The target is sex-regulated protein janus-B from the obscura group.

Target sequence: MKILNYFSSIGQCAKPILRTYTSPAADLLKLPRVDIKEGKLRYLLLSVYIHGETKHARTVVRGWNTDSHDDIYYKNVRAMEKLGLCTKCLGGGKMDNDESARKIKIHGSCKTFGAANHHKTKEILLSSSKYKNFNITVKK

Starting nanobody, numbered sequentially like the target: QVQLVESGGGLVQAEGSLRLSCLVSGDVFTSGIGGWYRQAPGKQREFVARIFSKGRTNYADSVRGRFTISKDNSKKTLYLQMGSLQPEDTAVYYCRLERRGDYWGQGTQVTVSS

Computed backbone of the complex, before any changes:
Amino acid sequence: MKILNYFSSIGQCAKPILRTYTSPAADLLKLPRVDIKEGKLRYLLLSVYIHGETKHARTVVRGWNTDSHDDIYYKNVRAMEKLGLCTKCLGGGKMDNDESARKIKIHGSCKTFGAANHHKTKEILLSSSKYKNFNITVKK
Amino acid sequence: QVQLVESGGGLVQAEGSLRLSCLVSGDVFTSGIGGWYRQAPGKQREFVARIFSKGRTNYADSVRGRFTISKDNSKKTLYLQMGSLQPEDTAVYYCRLERRGDYWGQGTQVTVSS
């Protein structure tokens, strides 16, 4: 087992808590299904799996305010590769995430990967504790 | 149809250099994300390097500083320049292209002898 410089990719290099290394399968199960910011954002729908073992893939939603969907892919794929996990992008889009009104509007597409299945994205959001009571709409 | 064909593999002495090429057929190359992966016998395939359509790159820690990924849009070719090669770099190397689809080459063998 090896302690890697995992922390440097997320900008918390001086964090005092040492991370115990687990198997890639355990790390896959611990991934948050949803990690999005508030406001107007770009998002990707990502399939994460162990290289060569797609049977245990986990679909996750990731997004924030940025000028390019490639930024979201870059940061997430680097994080997953450090855990020994492979990533396949299932498409993307945009969201208006108004947390004070508990409303999310999902729309649009990603130039690189095409449009995500926004209804799948809505399904995943509604399965999360944070967004389960939100009014989530998909716009064509 | 999108096809990826690797070339440039072979036998090289430790501390040597080798340049891999991946020729991509089809119209998806310029806007796609290019990558190289490798798999040694008995091990899982692992990430080596990635280049985004606008040129941003990232590397596995084990190859950073020794390997360089690049692309030539006019030739629809993805490259991996490998320097300071060690026996631990011995593997089958695969190119990958990601866009709307996820495309893999058949692989090219790199063997680094001591």
């Amino acid at each position: 087992m090896k302690i890697l410089n995992y922390f440097s990719s997320i900008g918390q290099c001086a964090k005092p808590i040492l991370r115990t290394y687990t198997s890639p399968a355990a790390d896959l199960l611990k991934l948050p299904r949803v990690d999005i910011k508030e406001g107007k954002l770009r998002y990707l729908l990502l399939s994460v799996y162990i290289h060569g073992e797609t049977k245990h893939a986990r679909t996750v939603v990731r997004g924030w305010n940025t000028d390019s969907h490639d930024d979201i892919y870059y940061k997430n794929v680097r994080a997953m590769e450090k855990l020994g996990l492979c990533t396949k992008c299932l498409g993307g889009g945009k969201m208006d995430n108004d947390e004070s009104a508990r409303k999310i509007k999902i729309h649009g597409s990603c130039k690189t990967f095409g449009a995500a299945n926004h209804h799948k994205t809505k399904e995943i959001l509604l399965s999360s504790s944070k967004y389960k009571n939100f009014n989530i709409t998909v716009k064509k | 149809q999108v096809q990826l064909v690797e070339s440039g593999g072979g036998l090289v002495q430790a501390e040597g250099s080798l340049r891999l090429s991946c020729l991509v057929s089809g119209d998806v190359f310029t806007s796609g994300i290019g990558g190289w992966y490798r798999q040694a016998p008995g091990k899982q395939r692992e990430f080596v390097a990635r280049i985004f359509s606008k040129g941003r790159t990232n590397y596995a820690d084990s190859v950073r500083g020794r390997f360089t990924i690049s692309k030539d849009n006019s030739k629809k070719t993805l490259y991996l320049q490998m320097g300071s090669l060690q026996p631990e770099d011995t593997a089958v190397y695969y190119c990958r292209l990601e866009r709307r689809g996820d495309y893999w080459g058949q692989g090219t063998q790199v063997t680094v002898s001591s």

Every structure and every verdict on binding here is computed, not measured.

The first mutant carries three swaps in the nanobody: Arg56→Val, Asn58→Met and Glu98→Leu. In the starting design, our initial reference, Arg56 forms a salt bridge with the target's Asp71 and rests on Tyr74, Asn58 lies against Tyr74 and Arg78, and Glu98 hydrogen-bonds to Tyr73. Predicted binding is far weaker, and no reliable pose emerges. Replacing three polar side chains with hydrophobic ones probably sacrifices too many polar interactions.

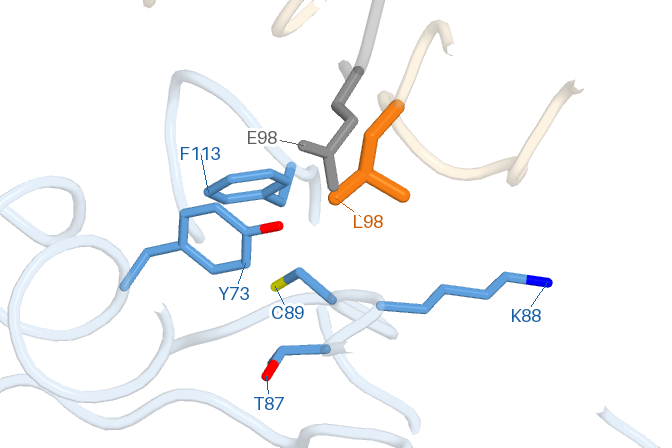
Glu98→Leu near the target's Tyr73 and Phe113, with the old side chain in gray, the new one in orange and target residues in blue. Here and below, any dashes link polar atoms that lie close in one sampled model; the text goes by what most predictions agree on, which may be fewer bonds.

Next come Arg50→Gln, Asn58→Asp and Asp102→Tyr. Arg50 pairs with the target's Glu81 and touches Val77, Asn58 sits against Tyr74 and Arg78, and Asp102 only grazes Lys88. This mutant ranks far lower. Its placement is uncertain, but losing a positive charge and adding a negative one near Glu81 could be to blame.

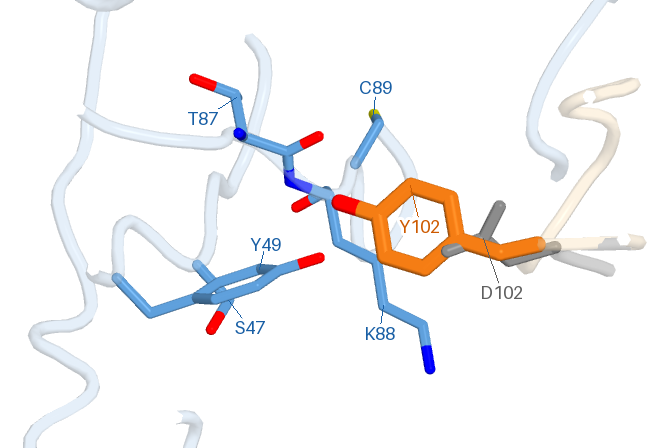
Asp102→Tyr near the target's Tyr49 and Lys88, with the mutant overlaid on the earlier pose.

Ser53→Tyr, Glu98→Ser and Asp102→Ala alter two residues that just brush the target, Ser53 at Asp70 and Asp102 at Lys88, along with the glutamate bonded to Tyr73. The predicted effect is strongly negative, with no trustworthy complex to inspect. Serine may be too short to reach Tyr73, or the new tyrosine too bulky beside Asp70.

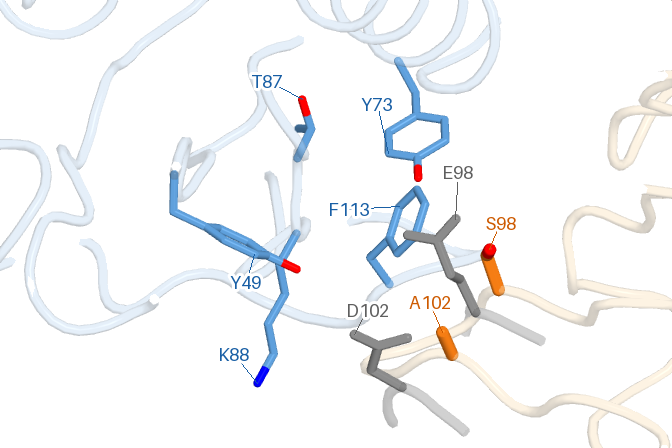
Glu98→Ser and Asp102→Ala near the target's Tyr73, Lys88 and Phe113.

Arg99→Asn changes a single CDR3 residue, one that leans on the target's Thr112. The swap is predicted to be beneficial, and the mutant becomes the reference. Asn99 makes only glancing contact with Thr112 and Phe113, and Glu98 stops packing against Tyr73, so the contacts don't explain the gain. Removing a positive charge near the target's Lys111 may help.

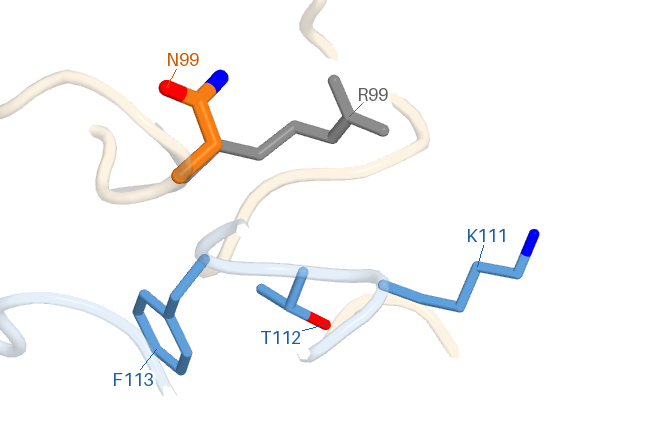
Arg99→Asn beside the target's Lys111, Thr112 and Phe113.

Ser53→Thr, Asn99→Tyr and Asp102→Tyr replace three residues with only a light hold on the target: Ser53 at Asp70, Asn99 at Thr112 and Phe113, and Asp102 at Lys88. Predicted binding is stronger, and all three carry forward.

Thr53 hydrogen-bonds to Asp70 through both side chain and backbone, Tyr99 lies against Lys111 and Thr112, and Tyr102 rests on Lys88. The pose shifts, bringing the binder's Ser31 onto Lys111 and Thr112, while Arg50 leaves Val77 and Asn58 leaves Tyr74 and Arg78. Firming up several loose contacts probably helps, though no one swap can take the credit.

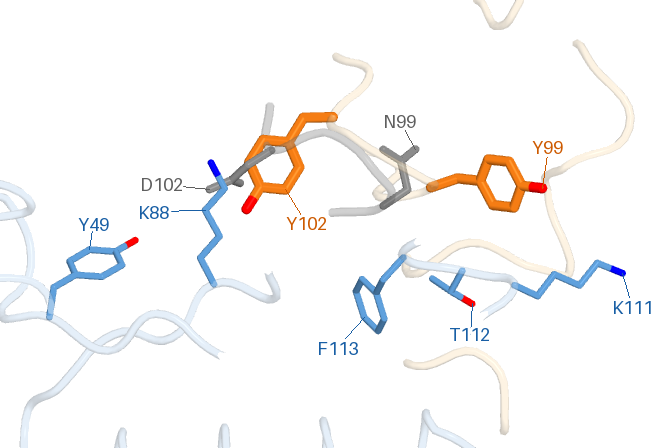
Asn99→Tyr and Asp102→Tyr with the target's Lys88, Lys111 and Thr112.

Ser31→Asp acts in CDR1, where the serine packs against and hydrogen-bonds to the target's Lys111, and its backbone bonds to Thr112. The result is a predicted gain, so Asp31 joins the reference. It keeps the packing and the backbone bond but loses the hydrogen bond to Lys111. A negative charge beside that lysine is the likely advantage, although this model shows no salt bridge.

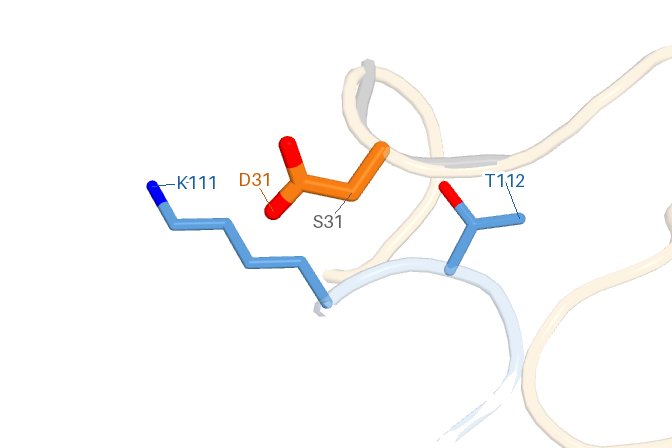
Ser31→Asp next to the target's Lys111 and Thr112.

Ile33→Val trims one carbon from a side chain touching the target's Tyr73, Thr112 and Phe113. The swap is predicted to be neutral, and the reference keeps isoleucine. Valine reaches only Tyr73, but the binder's Glu98 regains its hydrogen bond and packing with that tyrosine, which may offset the loss.

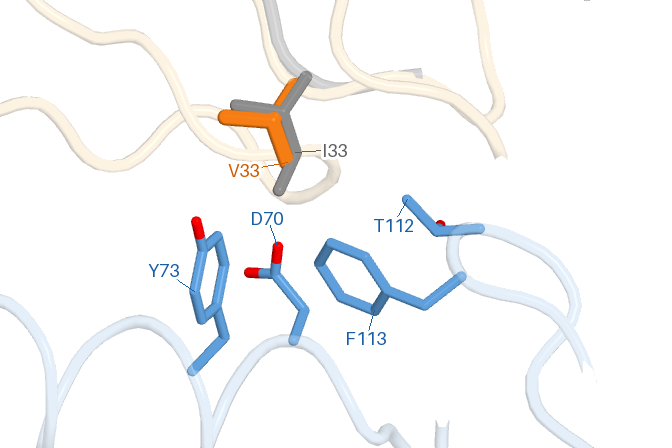
Ile33→Val among the target's Tyr73, Thr112 and Phe113.

Arg50→Lys, Arg56→Gln and Tyr99→Trp are made together. In the reference, Arg50 pairs with the target's Glu81, Arg56 bridges both Asp70 and Asp71 while lying on Tyr74, and Tyr99 contacts Thr112. The predicted loss is large.

The pose moves, leaving Lys50 just skimming Tyr73 and Gln56 touching only Tyr74. Trp99 keeps Thr112 and adds a hydrogen bond to the Lys111 backbone, but that is apparently little compensation for the salt bridges lost from both arginines.

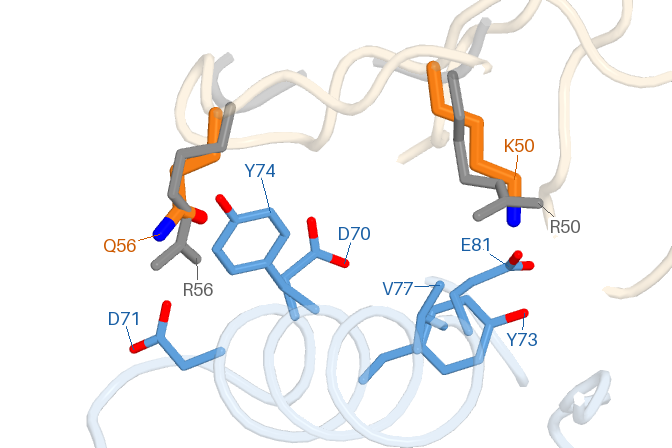
Arg56→Gln and Arg50→Lys facing the target's Asp70, Asp71, Tyr74 and Glu81.

Another mutant combines Ile33→Val with Gly34→Leu and Asn58→His. Ile33 touches the target's Tyr73, Thr112 and Phe113, Gly34 has no consistent partner, and Asn58 now hydrogen-bonds to Glu81. It ranks higher and takes over as the reference.

His58 packs against Arg78 and Glu81, Val33 keeps Tyr73, and Leu34 makes no steady contact with the target. Elsewhere, Asp31 forms a salt bridge with Lys111 and Glu98 re-engages Tyr73, while Arg50 loses its bridge to Glu81. Since valine alone made no difference, the gain probably involves His58, an indirect effect of Leu34 on the binder's shape, or both.

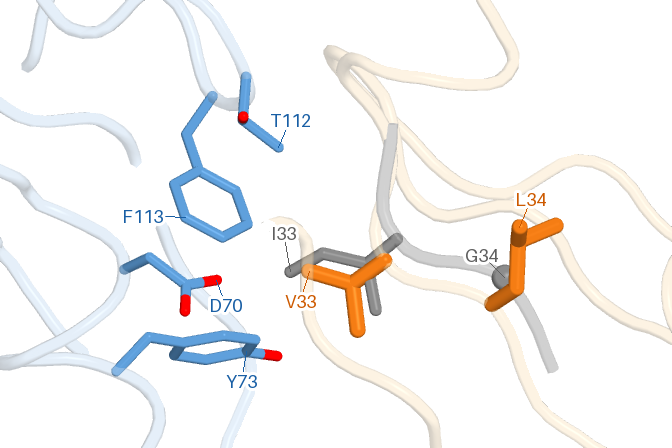
Ile33→Val and Gly34→Leu, with the target's Tyr73, Thr112 and Phe113.

Gly32→Lys, Tyr99→Leu and Tyr102→Glu change a glycine that brushes the target's Thr112 and the tyrosines resting on Thr112 and Lys88. Predicted binding is much weaker. The new contacts look reasonable: Lys32 bonds to the Lys111 backbone, Leu99 meets Phe113, and Glu102 pairs with Lys88. However, the binder's Lys54 lets go of Asp70, and Arg56 no longer packs against Asp71. An exposed salt bridge may be a poor trade for two aromatic rings and a looser CDR2.

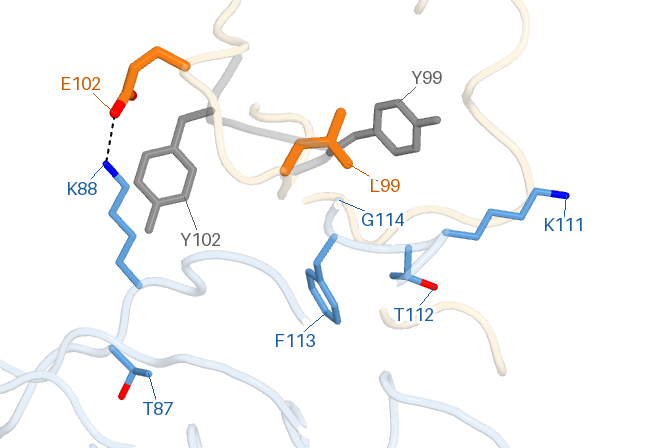
Tyr99→Leu and Tyr102→Glu near the target's Lys88, Thr112 and Phe113.

His58→Arg lengthens the side chain lying against the target's Arg78 and Glu81. The predicted effect is negative. Arg58 gains a salt bridge to Glu81 and packs on Tyr74 and Arg78, but it also brings its positive charge close to that of Arg78. Repulsion plausibly outweighs the new contacts, whereas a mostly uncharged histidine can sit beside both charges.

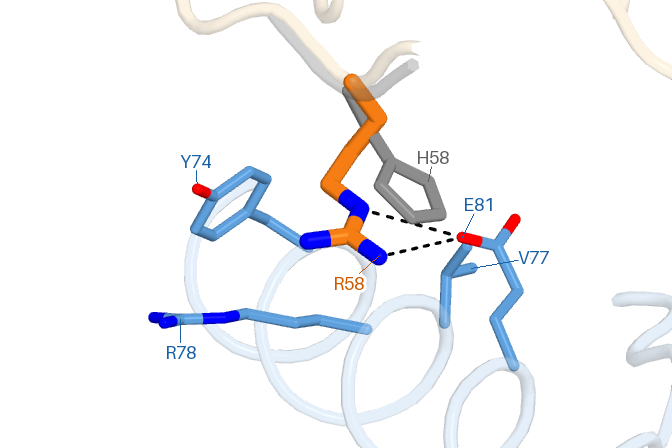
His58→Arg among the target's Tyr74, Arg78 and Glu81.

Arg56→Lys and Glu98→Asp, both of which preserve charge, arrive with Tyr102→Lys. Arg56 holds the target's Asp70, Asp71 and Tyr74, Glu98 bonds to Tyr73 and touches Phe113, and Tyr102 lies on Lys88. The mutant ranks far below the reference.

Lys56 retains Asp71 and Tyr74 but misses Asp70, the shorter Asp98 loses the hydrogen bond, and Lys102 finds no stable partner. Charge alone seems insufficient: arginine's broad tip can span two carboxylates, and glutamate has extra reach. A lysine near Lys88 may add repulsion too.

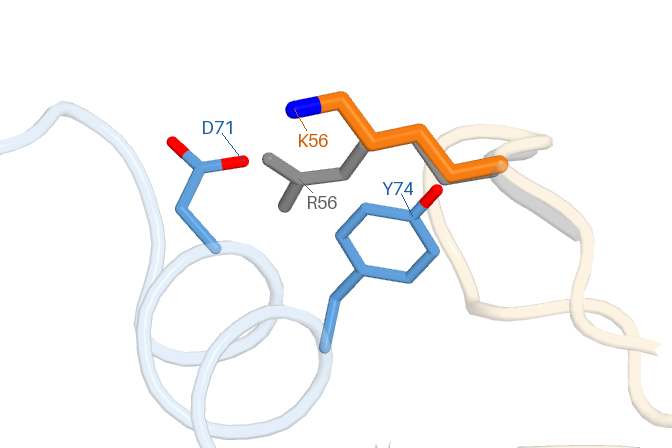
Arg56→Lys by the target's Asp71 and Tyr74, with the old binder overlaid on the new pose.

Arg56→Leu, Arg100→Asp and Tyr102→Glu again alter the partners of the target's aspartate pair and Lys88. They also replace Arg100, which hydrogen-bonds to the backbone of Lys111 and Thr112 and lies across Phe113 and Gly114. Together they are predicted to be highly deleterious, and the binder finds no dependable pose. Removing both arginines probably loosens two separate parts of the interface.

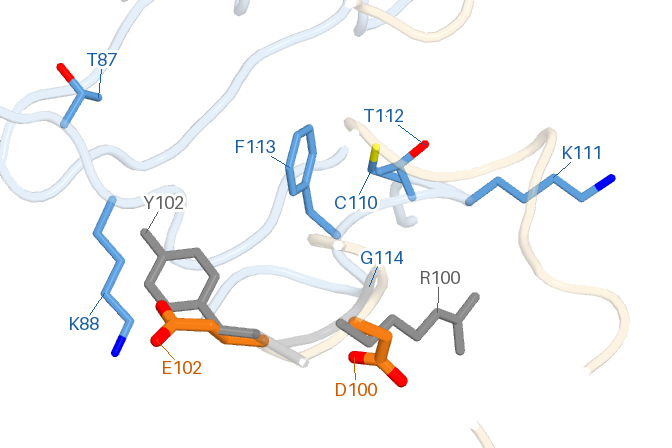
Arg100→Asp and Tyr102→Glu near the target's Lys88 and Lys111 to Gly114, with the mutant overlaid on the earlier pose.

Phe52→Ser removes a CDR2 ring nestled against the target's Tyr73, Tyr74 and Val77. On its own, this produces a large predicted loss. No convincing complex remains, which suggests that the ring is a central hydrophobic anchor that a small polar serine cannot replace.

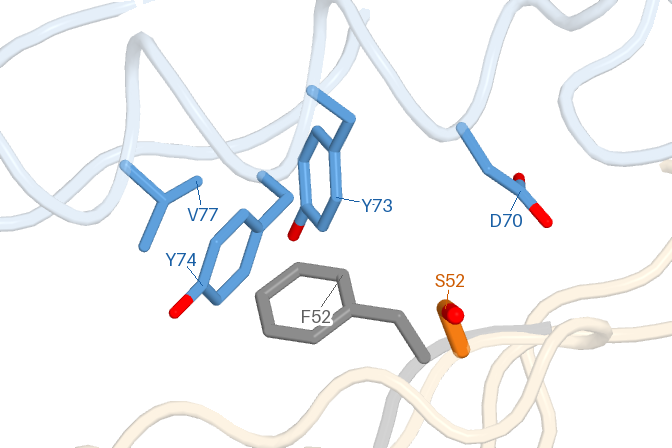
Phe52→Ser facing the target's Tyr73, Tyr74 and Val77.

Tyr99→Gln puts a flexible amide in place of the ring on the target's Thr112. Predicted binding is weaker. Gln99 still touches Thr112, but the neighboring Arg100 loses its hydrogen bonds to the backbone of Lys111 and Thr112. The tyrosine may therefore help by holding CDR3 in position.

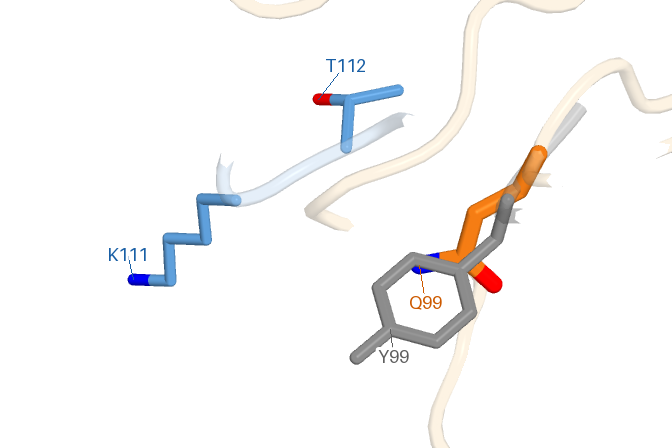
Tyr99→Gln beside the target's Lys111 and Thr112.

Phe52→Ile, Arg56→Thr and Arg100→Ile replace the ring on the target's Tyr73, Tyr74 and Val77, the arginine bridging Asp70 and Asp71, and the arginine along Lys111 to Gly114. The predicted effect is sharply negative, and the pose is unresolved. These shorter, branched side chains probably cannot reproduce the packing and polar bonds, though their separate costs are unknown.

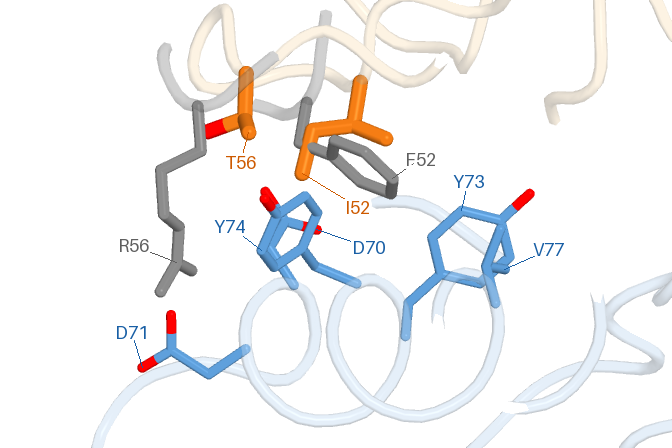
Phe52→Ile and Arg56→Thr near the target's Asp70, Asp71, Tyr73, Tyr74 and Val77.

The best design overall is the reference that introduced His58. It carries Ser31→Asp, Ile33→Val, Gly34→Leu, Ser53→Thr, Asn58→His, Arg99→Tyr and Asp102→Tyr, and ranks far above the start, with a confidently predicted interface.

Final sequence: QVQLVESGGGLVQAEGSLRLSCLVSGDVFTDGVLGWYRQAPGKQREFVARIFTKGRTHYADSVRGRFTISKDNSKKTLYLQMGSLQPEDTAVYYCRLEYRGYYWGQGTQVTVSS

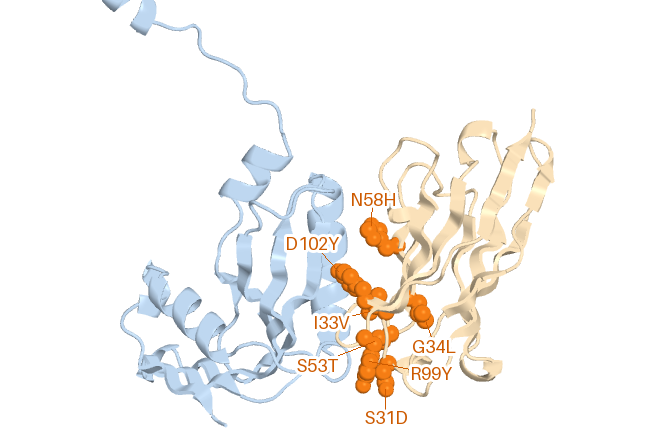
The final complex, with the target in pale blue, the binder in pale orange and side chains that differ from the start as orange spheres.

On the target's helical face, the predictions favor an aromatic ring at binder position 52 against Tyr73, Tyr74 and Val77. Around it, they favor positive and hydrogen-bonding groups for the target's Asp67, Asp70 and Asp71, supplied by Thr53, Lys54 and Arg56. Glu98 has the reach to bond to Tyr73, position 33 accepts valine or isoleucine, and histidine suits position 58 better than arginine.

At the target's Lys111 to Gly114 loop, the predictions favor an acid at binder position 31, tyrosine at 99 and Arg100 bonding to the backbone, with Tyr102 covering Lys88 on a nearby strand. They argue against a small polar residue at 52, a positive charge beside the target's Arg78, and trading Tyr99 for glutamine. Replacing Arg56, Glu98 or Arg100 also looks risky: every such mutant ranks far lower, although each carries other swaps as well.